# Mutating a nanobody against an archaeal AAA+ lid domain

## The starting design

The starting design was a 114-residue nanobody, modelled against an archaeal AAA ATPase AAA+ lid domain-containing protein.

Target sequence: MPELAARKEIFKIHLEKYKNALKEDIQTLTERLSNKTEDFSGADIESVCREATMAGMREFLGTMEGKEPEKLEGVKFVEYEDFIDAIQEVEEKKERFEEGKRRSEQLAYL

Starting nanobody: QVQLVESGGGLVQAEGSLRLSCLVSGDISKYRRMGWYRQAPGKQREFVARIGYDGSLRYADSVRGRFTISKDNSKKTLYLQMGSLQPEDTAVYYCRLRSFPEYWGQGTQVTVSS

Modelled complex:
Amino acid sequence: MPELAARKEIFKIHLEKYKNALKEDIQTLTERLSNKTEDFSGADIESVCREATMAGMREFLGTMEGKEPEKLEGVKFVEYEDFIDAIQEVEEKKERFEEGKRRSEQLAYL
Amino acid sequence: QVQLVESGGGLVQAEGSLRLSCLVSGDISKYRRMGWYRQAPGKQREFVARIGYDGSLRYADSVRGRFTISKDNSKKTLYLQMGSLQPEDTAVYYCRLRSFPEYWGQGTQVTVSS
Repeated sequence: MPELAARKEIFKIHLEKYKNALKEDIQTLTERLSNKTEDFSGADIESVCREATMAGMREFLGTMEGKEPEKLEGVKFVEYEDFIDAIQEVEEKKERFEEGKRRSEQLAYL
Repeated sequence: QVQLVESGGGLVQAEGSLRLSCLVSGDISKYRRMGWYRQAPGKQREFVARIGYDGSLRYADSVRGRFTISKDNSKKTLYLQMGSLQPEDTAVYYCRLRSFPEYWGQGTQVTVSS
């Protein structure tokens, strides 16, 4: 499992291409997110970034229906709350996976 | 243009209940993300509760189990039912509609006495 400093770097790697769409500064955001993702793998962090940016993008595109394309430039469509929701979804998936694994291991000992 | 008007704040004793309302000008069913935030004197505004993009409900840990967010599309109103209130819940409560640009209400004062 990556440590805090490694998690910060993993977040930066995945969010760099969205830097101009983030409502928060990328340095501040990655620090806050790394502090909330102890025990997250690199794959978990990738999933958080993907789910958060897609959620923000879907909501933005839904509100832009019928609007001119030039209004898409410079819009901050991803915010901290998108990431918090994504973290919670990943945590819920990890819990369901661990419960299923324990049940399978339990059955294997019969 | 959308306007948000909060109401239902006031003074209440600890362990009491209040229901906040946020009346939205326009069709509330068009907005996927809406929520409540609060700001105590000298502190930054903090998240309280929201209805997410997919209709899921999210709560701050400090209010989970005590507060319930809901909306009524026919009344164009977002609600926050607050129970088991404590002095630390004292704040100005704001409703927010996430859009581009986002919309905020002007706030309603909630004061919880010990």

Residues are numbered sequentially along each chain, without an antibody numbering scheme. Every structure here, and every gain, loss or neutral effect, is a computational estimate rather than a measurement.

The nanobody sat across a largely acidic surface. The target presented Glu59, Phe60 and Thr63 in one helical stretch, Glu81, Asp82 and Asp85 in another, and Lys23, Phe77 and Glu79 in loops.

Five binder arginines formed salt bridges with this surface: Arg33 in CDR1, Arg50 and Arg58 in CDR2, and Arg96 and Arg98 in CDR3. The binder's Phe100 lay against the target's Phe60 and Phe77, while its Glu102 paired with target Lys23. Each candidate was compared with the working design, meaning the best one found up to that point.

## P101G

In a word or two, the prediction for P101G in CDR3 was much worse. The binder's Pro101 had made no steady contact with the target, yet the glycine candidate could not be placed with confidence. Contacts do not explain this. Proline restricts the backbone and glycine frees it, so the loop may have lost a useful shape.

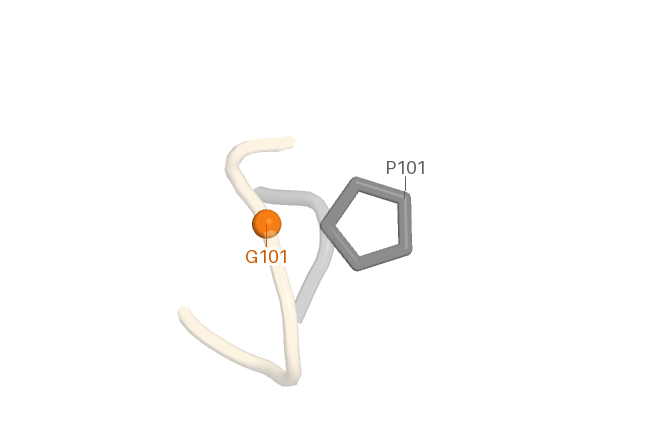
P101G laid onto the earlier design's pose, with the old side chain gray and the new one orange; target residues, blue in the close-ups, are too distant to be drawn here. Dashes in these pictures mark polar contacts in a single prediction; some don't hold up in repeat predictions, and the text doesn't count them.

## F100G

For F100G, also in CDR3, predicted affinity went sharply down. The binder's phenylalanine had rested against the target's Glu59, Phe60, Thr63 and Phe77, and without it no reliable pose emerged. Removing the ring probably left this partly hydrophobic patch uncovered.

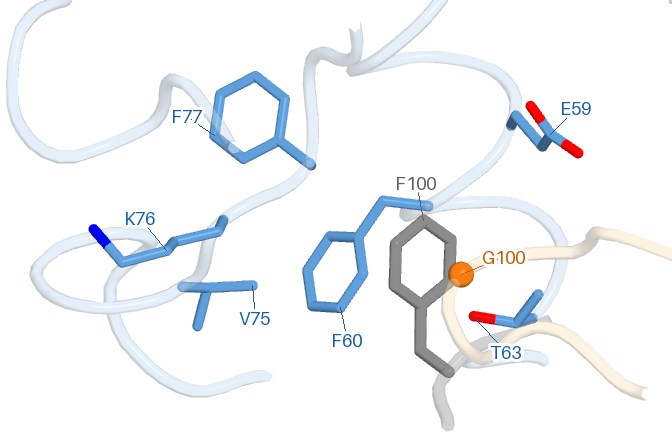
F100G beside target residues including Glu59, Phe60, Thr63 and Phe77.

## R98K

Upon R98K in CDR3, the complex was predicted to form less readily. Lysine kept the arginine's packing against target Glu59 and Glu79 and its salt bridges to Glu79 and Asp82, but lost the hydrogen bond to the backbone of target Phe77. The binder's Ser99 replaced its Phe100 against target Thr63, and its Arg33 let go of target Glu79. Charge alone seemed insufficient: arginine's broad guanidinium group can donate hydrogen bonds over a wider span than lysine's amine.

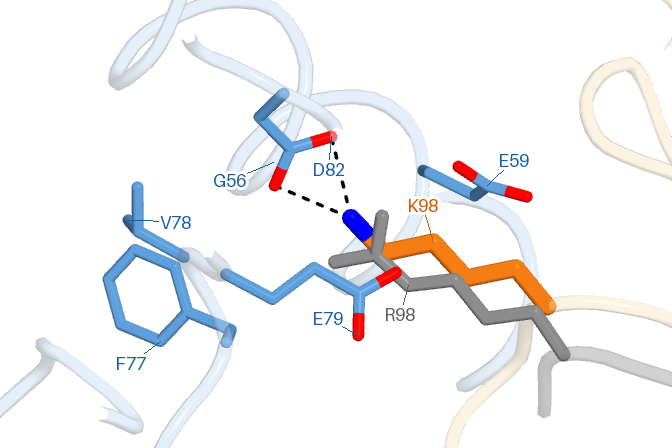
R98K with target residues including Glu59, Phe77, Glu79 and Asp82.

## F100L

Relative to the working design, F100L was predicted to be detrimental to binding. The candidate had no dependable pose, so leucine's contacts were unknown. Although hydrophobic, leucine may lack the flat surface that let phenylalanine span the patch around the target's Phe60 and Phe77.

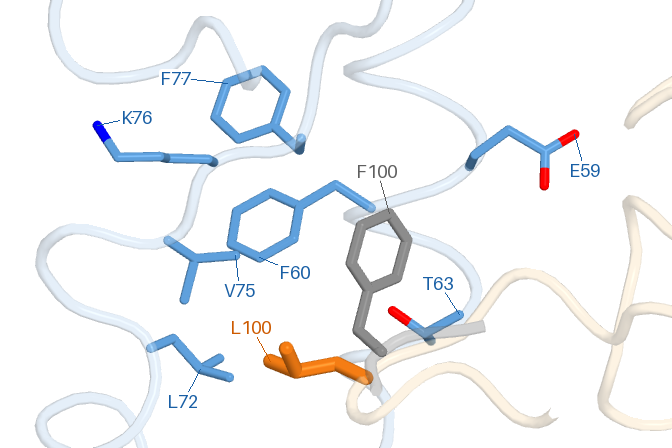
F100L near target residues including Phe60, Thr63, Val75 and Phe77.

## R50V

Due to R50V in CDR2, the modelled interaction was undermined. The binder's arginine had lain against target Glu81 and formed salt bridges with Glu81 and Asp85, whereas valine only grazed Asp85. The binder's Arg96 also lost its bridge to target Glu81. A short, neutral side chain was evidently a poor match for these carboxylates.

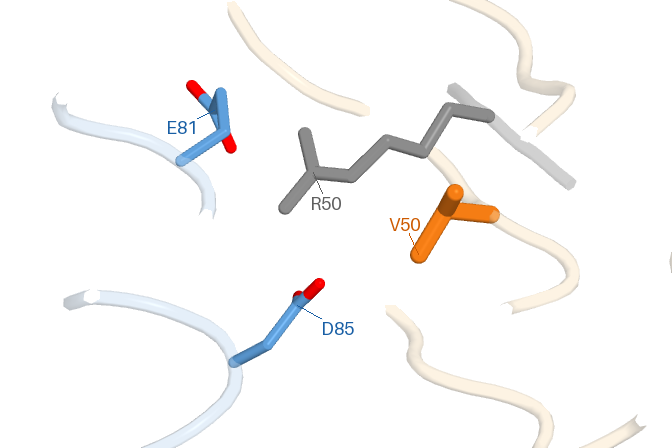
R50V facing target Glu81 and Asp85.

## R98L

The forecast for R98L could be summed up as far worse. No convincing pose was found. Leucine can supply neither the salt bridges to target Glu79 and Asp82 nor the side-chain hydrogen bond to the target's Phe77 backbone, which probably accounts for the loss.

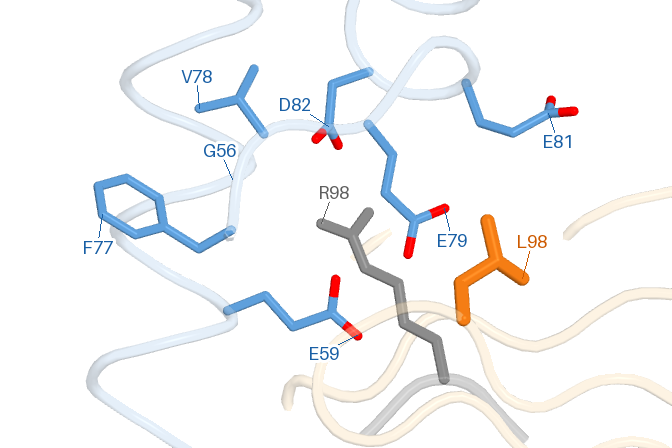
R98L among target residues including Glu59, Phe77, Glu79 and Asp82.

## R58T

With R58T in CDR2, expected affinity fell. The binder's Arg58 had packed against target Asp85 and Gln88, forming a salt bridge with the former and a hydrogen bond with the latter. The threonine candidate's placement was uncertain, but its side chain has neither the charge nor, presumably, the reach for this role.

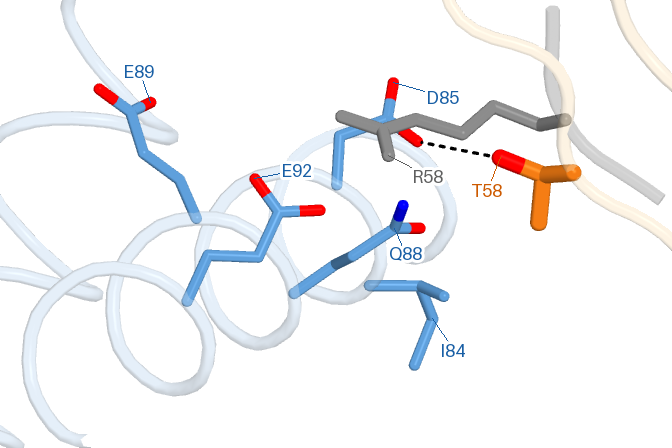
R58T near target residues including Ile84, Asp85 and Gln88.

## R98Y

After R98Y, the modelled complex formed much less readily. Again there was no trustworthy pose to inspect. Tyrosine offers bulk and a hydrogen-bonding hydroxyl, but these apparently could not replace a positive charge beside the target's Glu79 and Asp82.

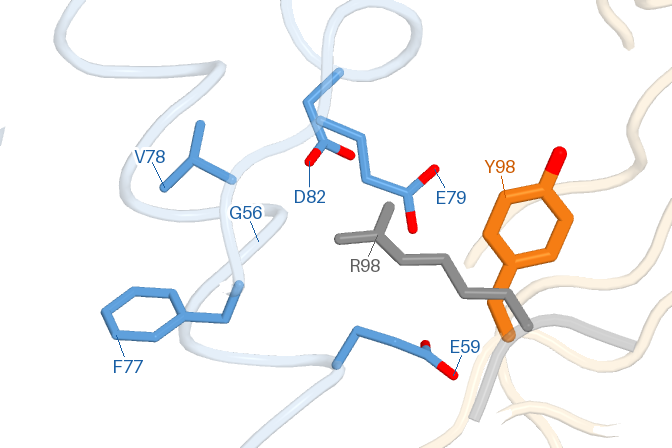
R98Y with target residues including Glu59, Phe77, Glu79 and Asp82.

## R58H

R58H was judged likely to weaken binding in the model. Histidine still lay against target Asp85 and Gln88, but the salt bridge and hydrogen bond were gone. The binder also lost the contacts of its Arg33 with target Glu79 and its Phe100 with target Glu59. Histidine is mostly uncharged at neutral pH, so this result, like the threonine one, suggested a need for a long cation.

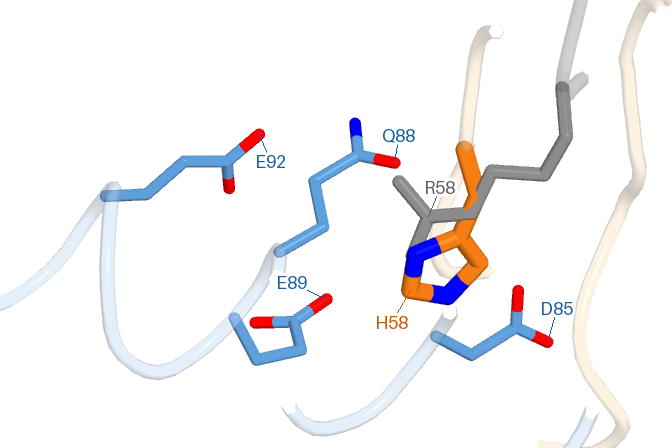
R58H beside target Asp85, Gln88, Glu89 and Glu92.

## R96M

R96M in CDR3 severely undermined the predicted interaction. The binder's arginine had bridged to target Glu79 and Glu81 while sitting near the like-charged Lys23. Methionine, long but neutral, yielded no well-defined pose. The attraction to the acids probably mattered more than any repulsion from the lysine.

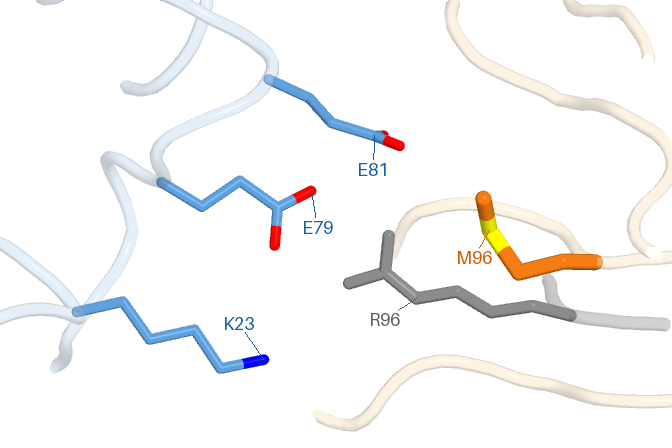
R96M near target Lys23, Glu79 and Glu81.

## R98T

In a word, the computed verdict on R98T was worse. Threonine is short and neutral, ill equipped to reproduce arginine's links to target Phe77, Glu79 and Asp82, and the pose was unresolved. The contacts do not tell us why it cost less than leucine or tyrosine. The starting sequence remained the working design.

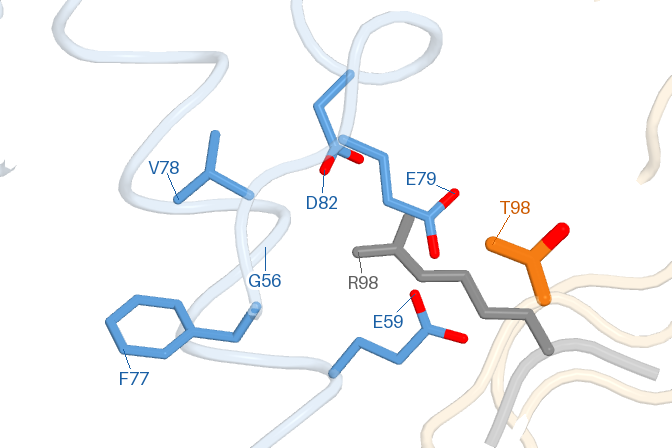
R98T with target residues including Glu59, Phe77, Glu79 and Asp82.

## G52K

For G52K in CDR2, predicted affinity went up. The binder's glycine had made no steady contact, whereas lysine formed a salt bridge with target Glu59.

The pose also shifted. The binder's Tyr31, Arg32 and framework Phe47 came to rest against target Thr63, Glu59 and Glu81, respectively. Meanwhile its Arg33 lost target Glu79, and its Arg50 lost target Glu81. An added cation plausibly suited this acidic surface, although the gain may have come from the whole rearrangement. This candidate became the working design.

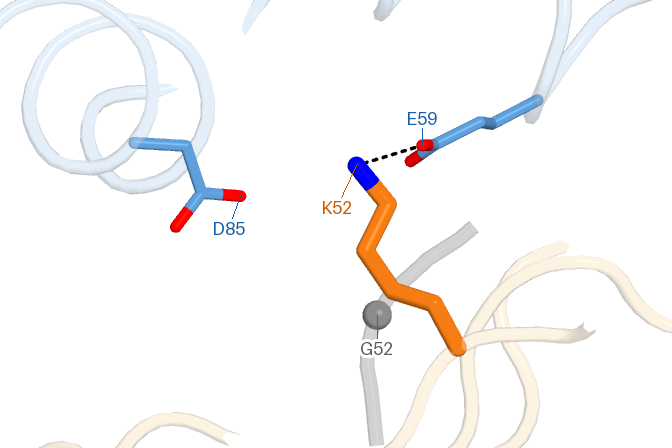
G52K with target Glu59 and Asp85.

## P101G with Lys52 in place

Upon P101G in this new background, the complex was expected to form far less readily. As before, the binder's proline had no lasting target contact, and the glycine candidate could not be positioned reliably. The repeat supported an indirect role for proline in shaping CDR3.

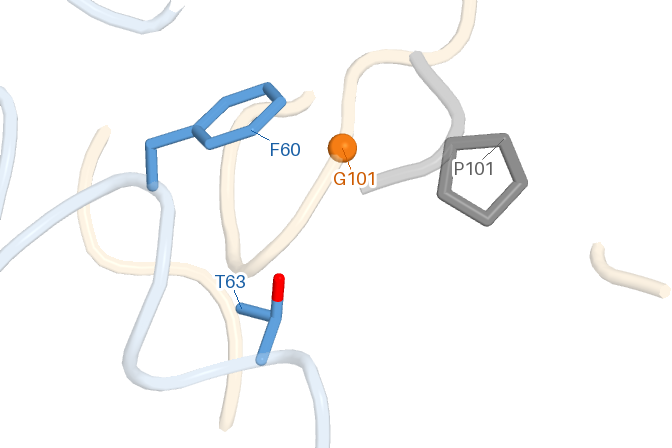
P101G laid onto the earlier design's pose, near target Phe60 and Thr63.

## R33N

Relative to the working design, R33N in CDR1 was predicted to benefit binding. The binder's Arg33 had packed against target Glu59 and formed salt bridges with Glu59, Asp82 and Asp85. Asparagine merely brushed Glu59.

Its neighbours rearranged. The binder's Arg32 exchanged packing on target Glu59 for a salt bridge and settled against target Gly62, while its Phe100 regained target Glu59. Its Lys52 lost the bridge to target Glu59, and its Tyr31 left target Thr63.

The contacts alone do not explain why giving up salt bridges helped. Possibly the smaller, neutral residue eased crowding among the binder's positive charges. R33N was carried forward alongside G52K.

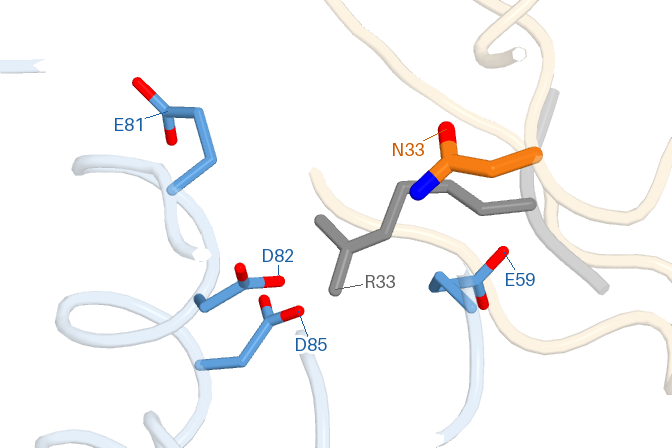
R33N facing target Glu59, Glu81, Asp82 and Asp85.

## R50L

Due to R50L, the computed interaction was greatly weakened. The binder's arginine had retained its salt bridge to target Asp85, but leucine found no steady partner. The binder's Asn33 gained a hydrogen bond to target Glu59, while its Arg32 lost hold of target Glu59 and Gly62. As with valine, a hydrocarbon seemed unable to stand in for the charge.

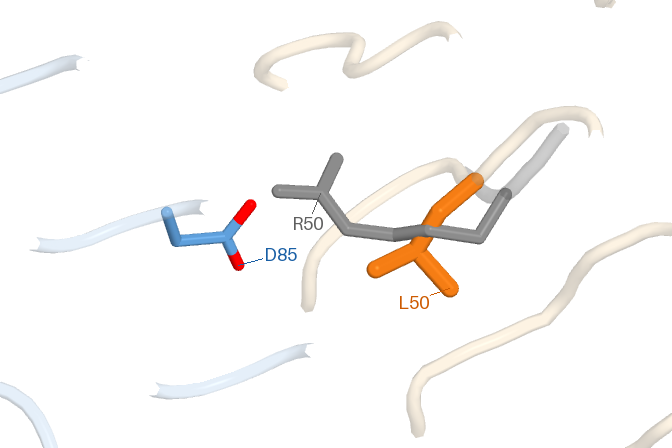
R50L near target Asp85.

## F100P

Put briefly, the prediction for F100P was much worse. In the working design, the binder's phenylalanine covered target Glu59, Phe60, Thr63, Val75 and Phe77. Proline reached only Phe60 and Thr63, with the binder's Ser99 also moving against Thr63. Together with glycine and leucine, it suggested that this patch favors a large, flat ring, though proline may also have distorted the loop.

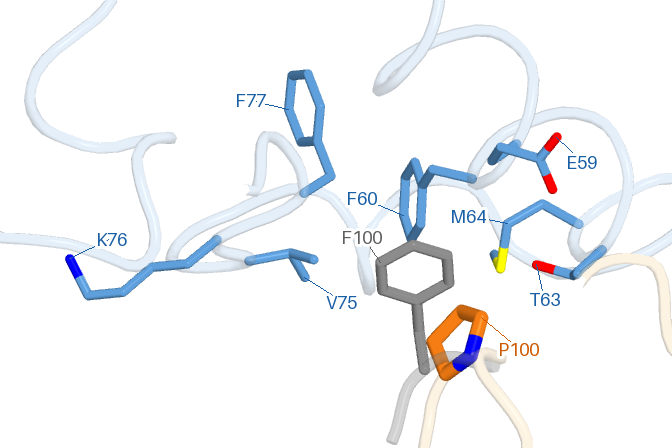
F100P beside target residues including Phe60, Thr63, Val75 and Phe77.

## R98Y with Lys52 and Asn33 in place

When R98Y was made in this background, expected affinity dropped steeply. The binder's Arg98 had still held target Glu79, Asp82 and the Phe77 backbone, and tyrosine once more gave no credible pose. The changes in the other loops had apparently not reduced the dependence on this arginine.

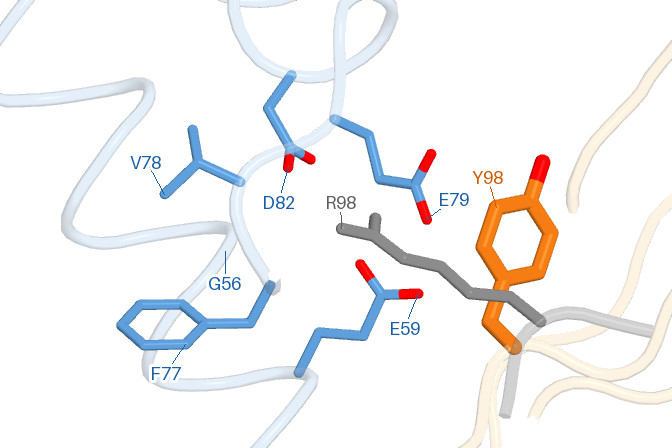
R98Y among target residues including Glu59, Phe77, Glu79 and Asp82.

## R32N

Upon R32N in CDR1, the complex was predicted to form about as readily as before. The binder's arginine had bridged to target Glu59 and touched Gly62. Asparagine instead packed against Glu59 and hydrogen-bonded to it, suggesting that a neutral polar contact could serve here. The mutation was not carried forward.

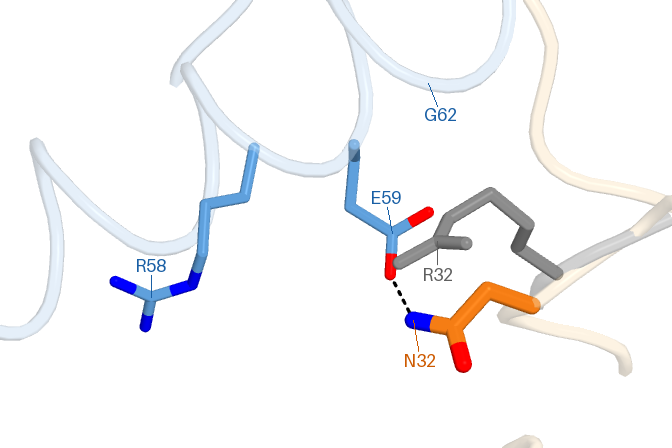
R32N with target Arg58, Glu59 and Gly62.

## The final design

The best design overall combined G52K and R33N. It was predicted to bind far better than the start, with moderate confidence in the modelled interface.

Final nanobody: QVQLVESGGGLVQAEGSLRLSCLVSGDISKYRNMGWYRQAPGKQREFVARIKYDGSLRYADSVRGRFTISKDNSKKTLYLQMGSLQPEDTAVYYCRLRSFPEYWGQGTQVTVSS

In this model, the binder's Arg50, Lys52 and Arg58 all formed salt bridges with target Asp85. Its Arg58 also bridged to target Glu81 and packed against Ile84.

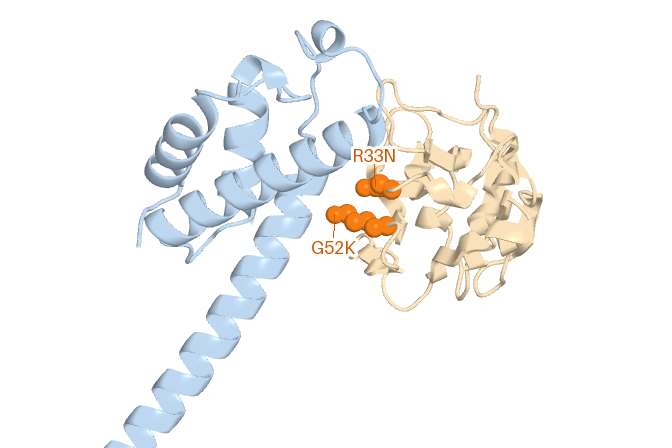
The whole final complex, with the target pale blue, the binder pale orange and the side chains that differ from the start as orange spheres.

## What this target wants from a binder

The predictions favored long, positive side chains facing the target's acids. In CDR3, that meant arginine at binder position 96 for target Glu79, and at position 98 for target Glu79, Asp82 and the Phe77 backbone, where even lysine fell short. In CDR2, it meant arginines at binder positions 50 and 58 and lysine at 52, gathered around target Asp85.

They also favored phenylalanine at binder position 100, covering the target's Phe60, Thr63, Val75 and Phe77, followed by a proline that probably steadied the loop.

In CDR1, charge was less necessary. With Lys52 present, asparagine was preferred to arginine at binder position 33, and the two then fared about equally at 32.

The predictions argued against neutralizing the CDR2 and CDR3 arginines, shrinking the binder's Phe100 or replacing its Pro101 with glycine. They also warned against assuming that every salt bridge to this acidic surface is worth keeping.